Sequence variants of a nanobody designed against thioredoxin

Target, thioredoxin: MEQIKELTDEKLANITQNGRVVVEFSADWCPDCRFLEPFMPAIEQDFADAKFYNVDRDESIDIAKKLNIMGIPSFVVYQDGQEIGRLVNKDRKTKKEVEDFLRSLD

Starting nanobody (each chain is numbered sequentially): DVQLVESGGGSVQAGGSLRLSCAASGRTSSIYIVAWFRQAPGKEREFVVAISISSGITSYADSVKGRFTISVDNAKDTVYLQMNSLKPEDTAVYYCAAIDKDSQFPSDFDYWGLGTQVTVSS

Computed backbone of the complex, before any changes:
Amino acid sequence: MEQIKELTDEKLANITQNGRVVVEFSADWCPDCRFLEPFMPAIEQDFADAKFYNVDRDESIDIAKKLNIMGIPSFVVYQDGQEIGRLVNKDRKTKKEVEDFLRSLD
Amino acid sequence: DVQLVESGGGSVQAGGSLRLSCAASGRTSSIYIVAWFRQAPGKEREFVVAISISSGITSYADSVKGRFTISVDNAKDTVYLQMNSLKPEDTAVYYCAAIDKDSQFPSDFDYWGLGTQVTVSS
Repeated sequence: MEQIKELTDEKLANITQNGRVVVEFSADWCPDCRFLEPFMPAIEQDFADAKFYNVDRDESIDIAKKLNIMGIPSFVVYQDGQEIGRLVNKDRKTKKEVEDFLRSLD
Repeated sequence: DVQLVESGGGSVQAGGSLRLSCAASGRTSSIYIVAWFRQAPGKEREFVVAISISSGITSYADSVKGRFTISVDNAKDTVYLQMNSLKPEDTAVYYCAAIDKDSQFPSDFDYWGLGTQVTVSS
């Protein structure tokens, strides 16, 4: 999964313009993000038709506020530059919950 | 409101240990994440460790994994940081911080202590 430290409007448009793109927001201090981290490689493999990016929410606070990312870990999914769904909340997320969400977008 | 008070800082030689305490008072039932940050002279404040109060899940910075351990005593509303195998690079002011469960942006720590000095001499 590619790491993006500082996400801007221009960078977001650039990475999401083509195909299915999954953007995960996280932070180093986040225990729930640490919990999910070991499962992310398997999730990426199960959804190999999508590109996955990880964004440090605290280093990208302006864009996170614009997107209303009020909790982490959170996911926003784009198809050809348009947001098609999101999983945004403060709750711990399991591999199953993330995969069920991603599957629901079809 | 919540108040956080750190204690246990001091001077120690490299290889030594210290135990920091963060005592919380006030509306402590509203806290769901507690973390330690540190700031060395001339450097930006950096994350050290965090714990989710409800789940007990922890997150450690890579630089302290295996040397530092966070724990909680809910009866005393106190979080501890056991710091072992200390290095000169660990010298900093250590801050306790907490996130309120009702925070609009949970990544913004709502409460901060004033810090406690840790000095590790070679």

Nothing here has been assayed; all structures and effects on binding are a model's predictions.

1. The complex between the target and the Phe109Met variant is predicted to be less tight than that of the starting design, which serves as the initial reference. The edit replaces an aromatic ring in CDR3 with a flexible side chain. Neither design can be placed reliably on the target, so contacts cannot explain the difference. Phe109 stays.

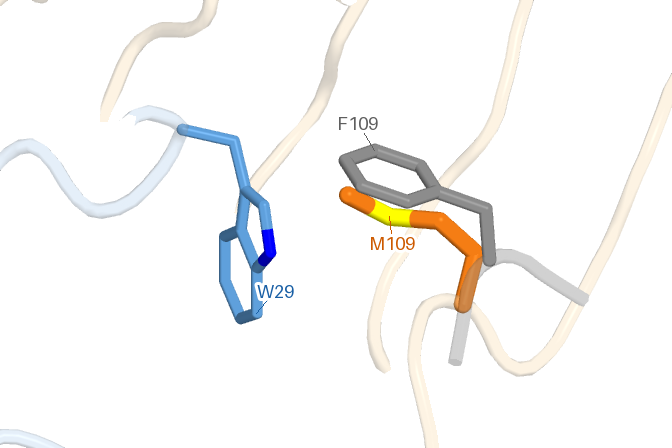
Phe109Met near target Trp29, with the old side chain in gray, the new one in orange and the target in blue. Throughout, dashed lines are the polar contacts of just the one model drawn; the description keeps to bonds found in a majority of the models.

2. If Ser107Gly is made, binding to the target is expected to be comparable to that of the reference. Glycine removes a hydroxyl group from CDR3 and allows the backbone more freedom, but the binding geometry remains uncertain. The edit is not kept.

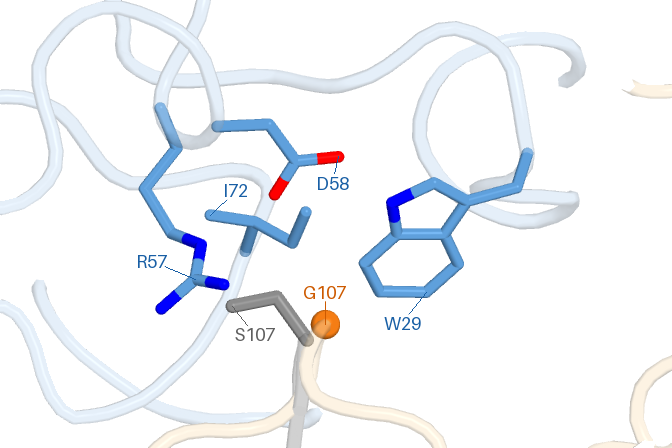
Ser107Gly with target Trp29, Arg57, Asp58 and Ile72.

3. Against the reference, Asp110His is predicted to make the nanobody a better binder. The complex now has a defined arrangement, although His110, in CDR3, makes no consistent contact with the target. Any benefit is presumably indirect, perhaps through loss of a negative charge or a change in the loop's preferred shape. This variant becomes the reference.

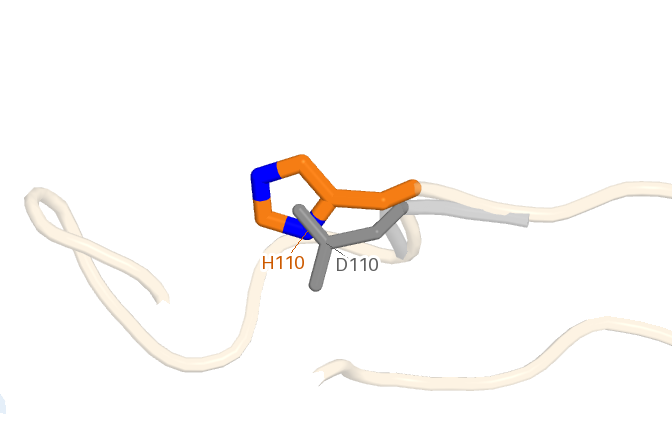
Asp110His, with no target residue near enough to be drawn.

4. The Phe109Tyr variant is predicted to bind the target far less tightly than the reference. Binder Phe109 rests against Trp29 in a target loop, whereas the tyrosine variant has no reliable placement. The only addition is a hydroxyl group, which suggests that the site has little tolerance for extra length or polarity at the tip of the ring. The edit is discarded.

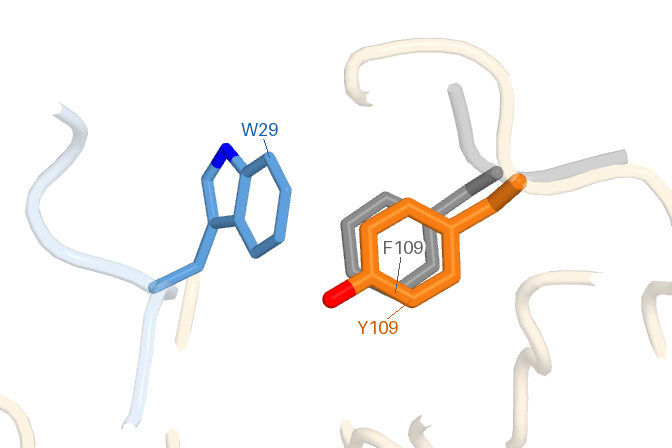
Phe109Tyr beside target Trp29.

5. If Ala50Tyr and Asp108Gln are made together, binding is expected to be much poorer. In the reference, Ala50 of CDR2 grazes target Trp29 and Pro31, and Asp108 of CDR3 forms a salt bridge with target Arg57. The variant no longer docks convincingly. Tyrosine may crowd the target, and neutral glutamine cannot sustain the charge pair, but their effects cannot be separated. Neither edit is kept.

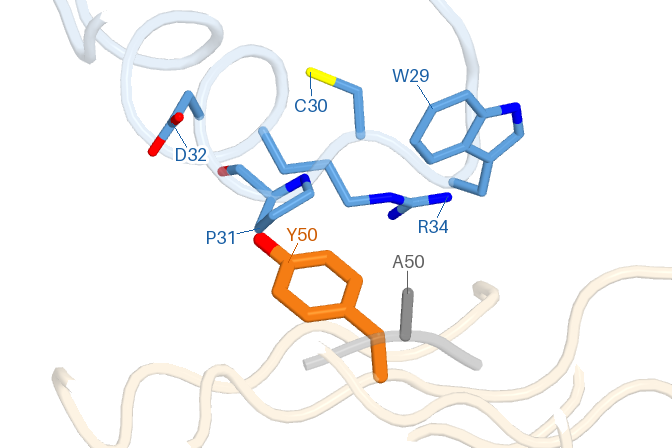
Ala50Tyr with target Trp29, Cys30, Pro31, Asp32 and Arg34.

6. Against the reference, Ala50Phe with Ile99Trp is predicted to leave the nanobody a much poorer binder. Ile99 of CDR3 lies against target Trp29, and binder Ala50 sits just within reach of Trp29 and Pro31. With large rings at both positions, the model finds no dependable binding mode. Overfilling the space around Trp29 is a plausible cause, although neither edit is isolated. The reference stands.

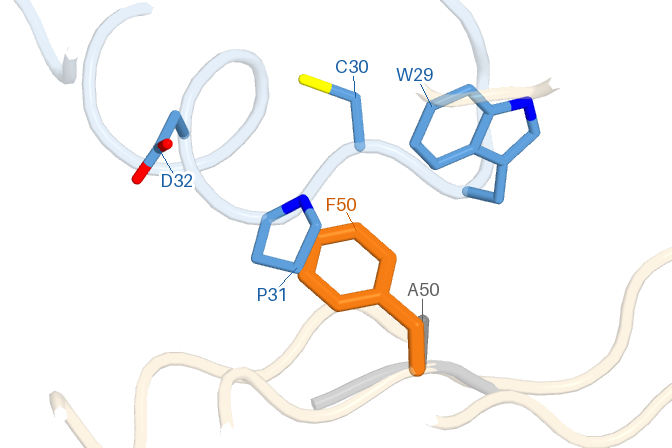
Ala50Phe, with the variant laid onto the earlier design's pose, beside target Trp29, Cys30, Pro31 and Asp32.

7. The complex between the target and the Ile99Gln variant is predicted to be tighter than that of the reference. Glutamine preserves the packing against target Trp29, and binder Pro106 gains a contact with Lys65 in a target helix. An unbranched side chain with a neutral, polar end may let CDR3 settle more favorably while still covering the tryptophan. Ile99Gln joins Asp110His in the reference.

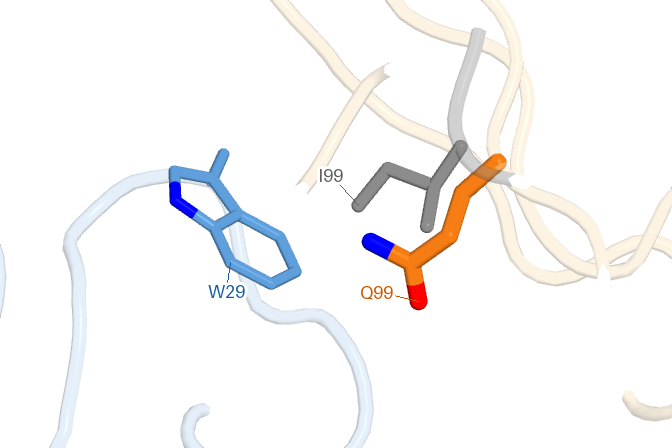
Ile99Gln beside target Trp29.

8. If Lys101Trp and Phe109Ile are made, predicted binding is much poorer. Both positions are in CDR3, where Lys101 has only a glancing contact with target Lys90 and Phe109 lies against target Trp29. The variant's orientation on the target is unresolved. Loss of the phenyl ring would fit the earlier results at position 109, but the bulky Trp101 may also contribute. Both edits are dropped.

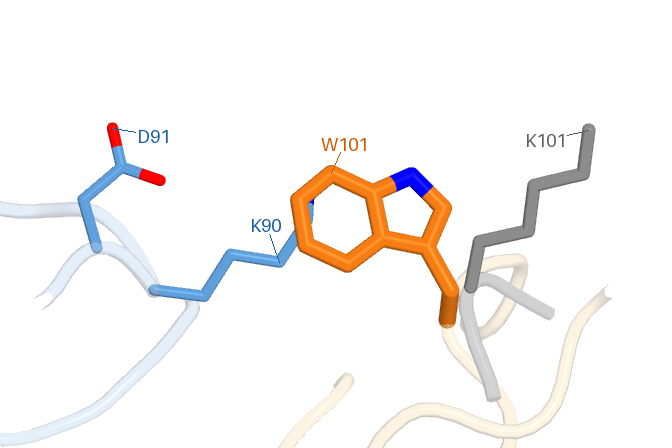
Lys101Trp with target Lys90 and Asp91.

9. Against the reference, Asp100Trp is predicted to give a poorer binder. Asp100 of CDR3 just reaches target Lys90, while the tryptophan finds no lasting partner on the target. The edit may give up a weak electrostatic attraction and leave a large hydrophobic group with nothing to cover. Asp100 is retained.

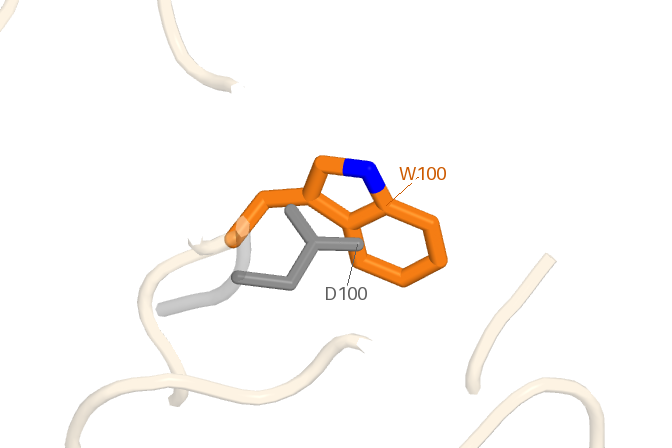
Asp100Trp, with no target residue within drawing distance.

10. The Phe109Val variant is computed to bind far less tightly than the reference. The phenyl ring that meets target Trp29 is removed, and the complex loses its defined geometry. Valine is hydrophobic but short and branched, so the result suggests that this contact depends on the reach and flat shape of the ring. The reference is unchanged.

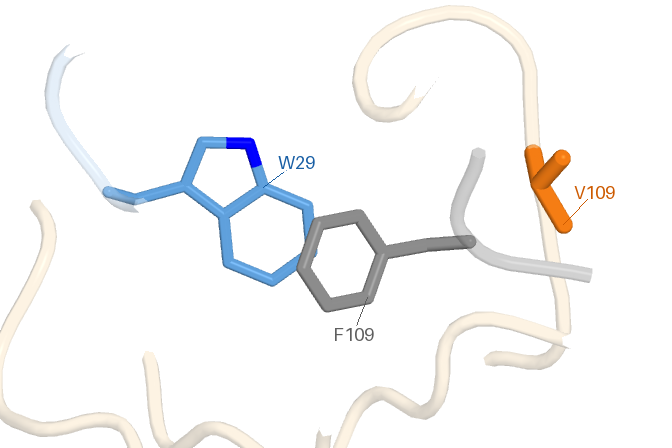
Phe109Val beside target Trp29.

11. If Tyr32Lys and Ile57Leu are made together, binding is expected to be better. In CDR1, Tyr32 has no persistent target contact, and Lys32 only brushes target Lys90. In CDR2, Ile57 packs against target Pro31, Phe35 and Arg92, of which Leu57 keeps Phe35 and Arg92. Leucine may fit that surface more comfortably, but the contacts do not clearly explain the gain, and neither edit can be credited alone. Both enter the reference.

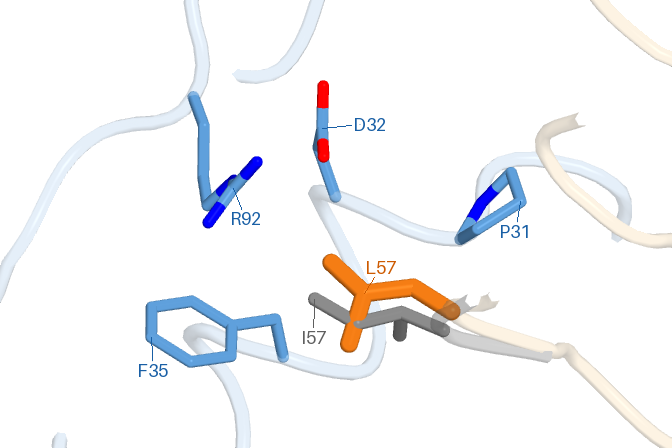
Ile57Leu with target Pro31, Asp32, Phe35 and Arg92.

12. The complex between the target and the Ser59Arg variant is predicted to be much weaker than that of the reference. Ser59 of CDR2 hydrogen-bonds to the backbone of target Asp28 and to target Arg34, against which it also packs. Arginine bonds to the backbones of target Ala27 and Asp28, lies against Asp28, Cys30 and Arg34, and forms a salt bridge with Glu37, but loses the hydrogen bond to Arg34. Packing against target Pro31 also passes from binder Ser52 to Ala50. The added contacts apparently do not offset the cost of placing a long, positive side chain beside Arg34. Ser59 stays.

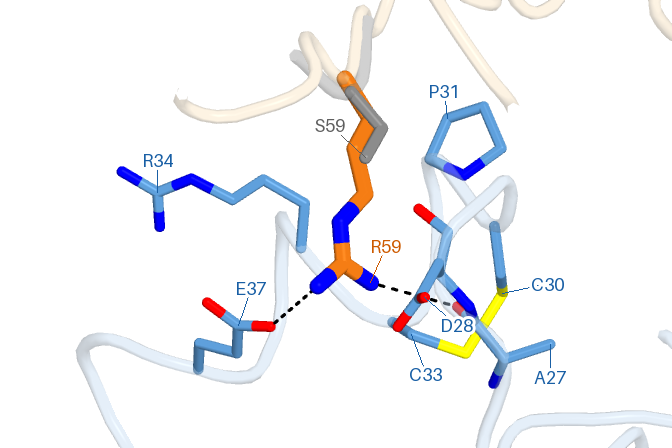
Ser59Arg with target residues including Ala27, Asp28, Cys30, Arg34 and Glu37.

13. Against the reference, Ser52Thr with Ser59Asp is predicted to leave a much poorer binder. These CDR2 serines meet neighboring parts of the target, Ser52 at Pro31 and Ser59 at Asp28 and Arg34, and the variant cannot be positioned with confidence. Although aspartate could pair with Arg34, it lacks serine's hydrogen-bond donor and may be repelled by Asp28. The extra methyl group of threonine could equally crowd Pro31. Neither edit is adopted.

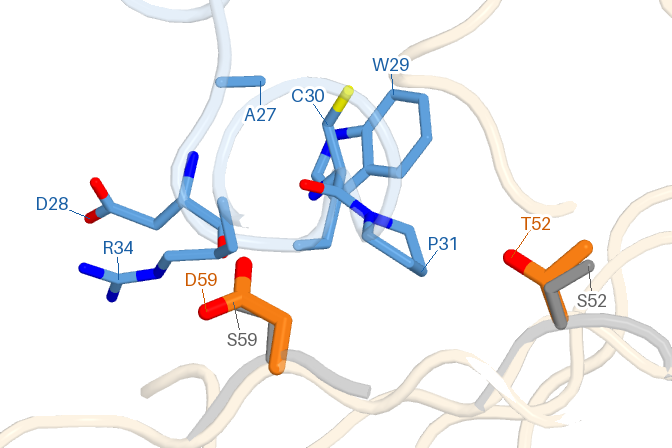
Ser59Asp and Ser52Thr, with the variant laid onto the earlier design's pose, near target Asp28, Trp29, Pro31 and Arg34.

14. If Ser55Tyr and Gln99Glu are made, binding is expected to be poorer. In CDR2, tyrosine turns a marginal contact with target Arg92 into packing. Gln99, which only skims target Trp29 in the current reference, becomes a glutamate that forms a salt bridge with target Lys90. Binder Ala50 gains packing against target Pro31, and the backbone of binder Asp100 bonds to Lys90, but binder Lys32 now sits close to the like charge of Lys90. That repulsion, or the diversion of residue 99 from Trp29, may outweigh the gains, and a cost from tyrosine cannot be excluded. The reference stands.

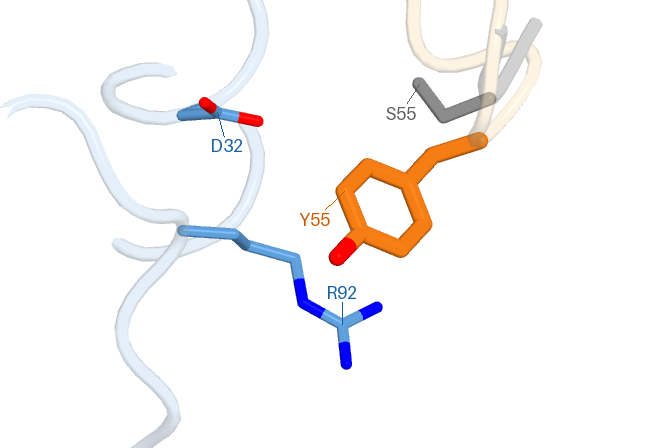
Ser55Tyr with target Asp32 and Arg92.

15. The Phe109Val variant, now made in the design carrying Lys32 and Leu57, is predicted to bind far less tightly than the reference. As before, removing the ring that lies against target Trp29 leaves no trustworthy arrangement of the complex. The edits in CDR1 and CDR2 do not appear to relieve the dependence on Phe109, which is retained.

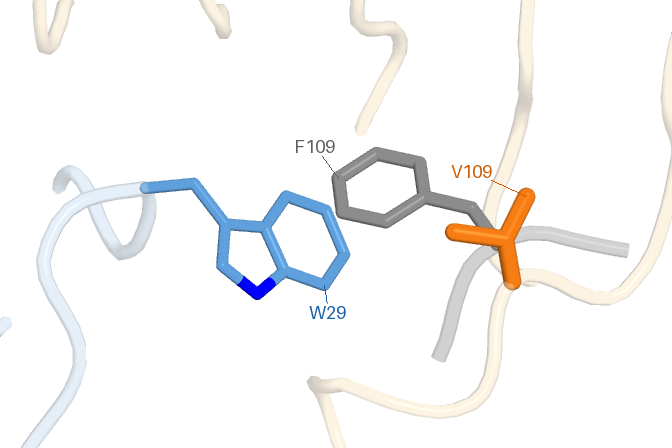
Phe109Val next to target Trp29.

16. Against the reference, Ser55Arg is predicted to make the nanobody a much poorer binder. Serine scarcely reaches target Arg92. Arginine forms a salt bridge with target Asp32, but also presses against Arg92, bringing two positive charges together. Repulsion may outweigh the salt bridge, and bulk may matter too, since the variant containing Tyr55 also loses ground. The edit is discarded.

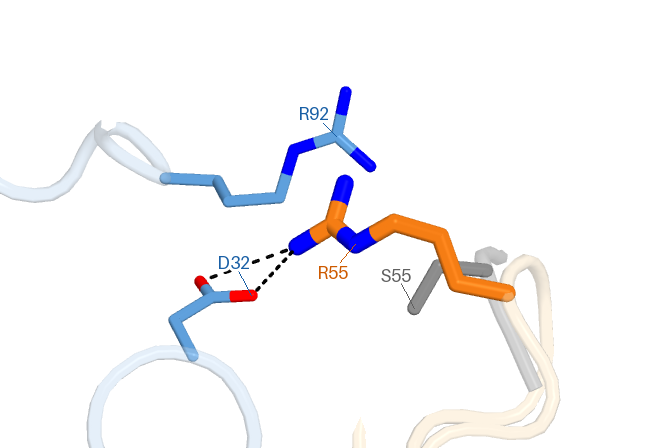
Ser55Arg with target Asp32 and Arg92.

17. If Ile51Val is made, predicted binding is comparable to that of the reference. This CDR2 residue has only slight contact with target Pro31 in either form, so shortening it probably matters little to the interface. Binder Lys65 comes near the like-charged target Arg34, without an evident net penalty. The reference keeps Ile51.

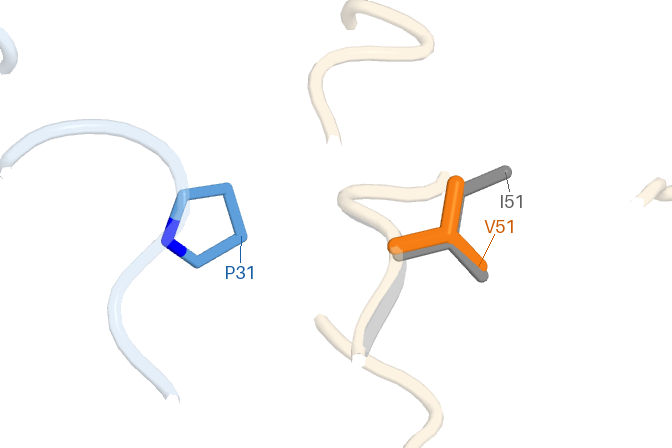
Ile51Val near target Pro31.

18. The complex between the target and the Ser103Arg variant is predicted to be far less tight than that of the reference. The backbone of Ser103, in CDR3, hydrogen-bonds to target Lys90, whereas Arg103 holds no stable contact. Binder Lys32 gains a bond to the Lys90 backbone, and binder Ser59 and Gln99 gain packing against target Pro31 and Trp29, respectively. However, binder Ile33, Ser52 and Phe105 lose their respective packing against target Trp29, Pro31 and Arg57. The arginine seems to shift the fit across all three CDRs, and it is not kept.

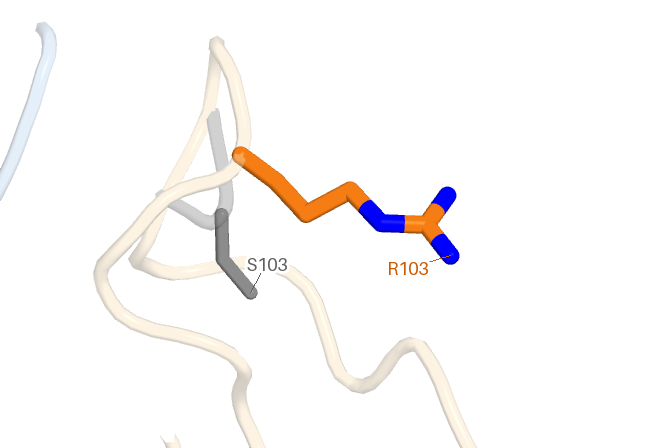
Ser103Arg, with the old binder laid onto the new pose and no target residue close enough to be drawn.

The best design overall carries Tyr32Lys, Ile57Leu, Ile99Gln and Asp110His. It is predicted to bind far better than the starting design, and its interface is modelled with moderate confidence.

Final nanobody: DVQLVESGGGSVQAGGSLRLSCAASGRTSSIKIVAWFRQAPGKEREFVVAISISSGLTSYADSVKGRFTISVDNAKDTVYLQMNSLKPEDTAVYYCAAQDKDSQFPSDFHYWGLGTQVTVSS

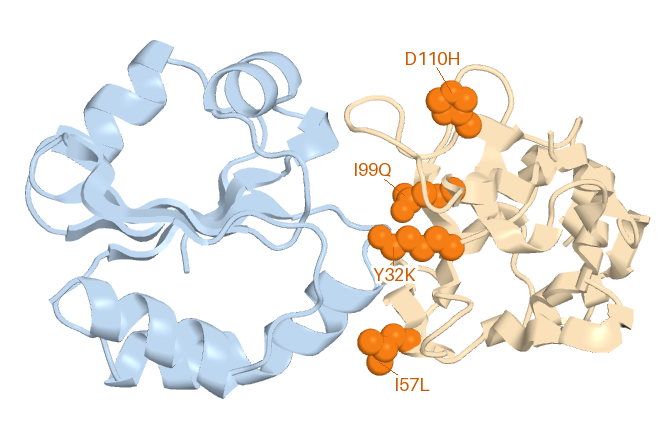
The whole final complex, with the target in pale blue, the binder in pale orange and the side chains that differ from the start as orange spheres.

The predictions favor a binder that surrounds target Trp29, here with Ile33, framework Phe47, Asp108 and Phe109. At position 109, phenylalanine is preferred to methionine, tyrosine and valine. Elsewhere in CDR3, acidic Asp108 pairs with target Arg57 despite lying near target Asp58, aromatic Phe105 covers target Arg57, Ile61, Ala64, Lys65 and Met70, and Pro106 also meets target Lys65. These roles rest on the modelled structure, since none of the three is edited alone. Glutamine is favored over isoleucine at binder position 99, and histidine over aspartate at 110, even without a steady contact there.

Small polar side chains are favored at binder Ser59, which bonds to target Asp28 and Arg34, and at Ser103, whose backbone bonds to target Lys90. The backbone of binder Tyr60 also holds Arg34, Ser52 fits against target Pro31, and aliphatic Leu57, favored together with Lys32, covers target Phe35 and Arg92. The predictions argue against arginine at binder positions 55, 59 and 103, each near a basic target residue, even where a new salt bridge forms. They also disfavor tryptophan at 100 and, on the weaker evidence of paired edits, large aromatic rings at 50.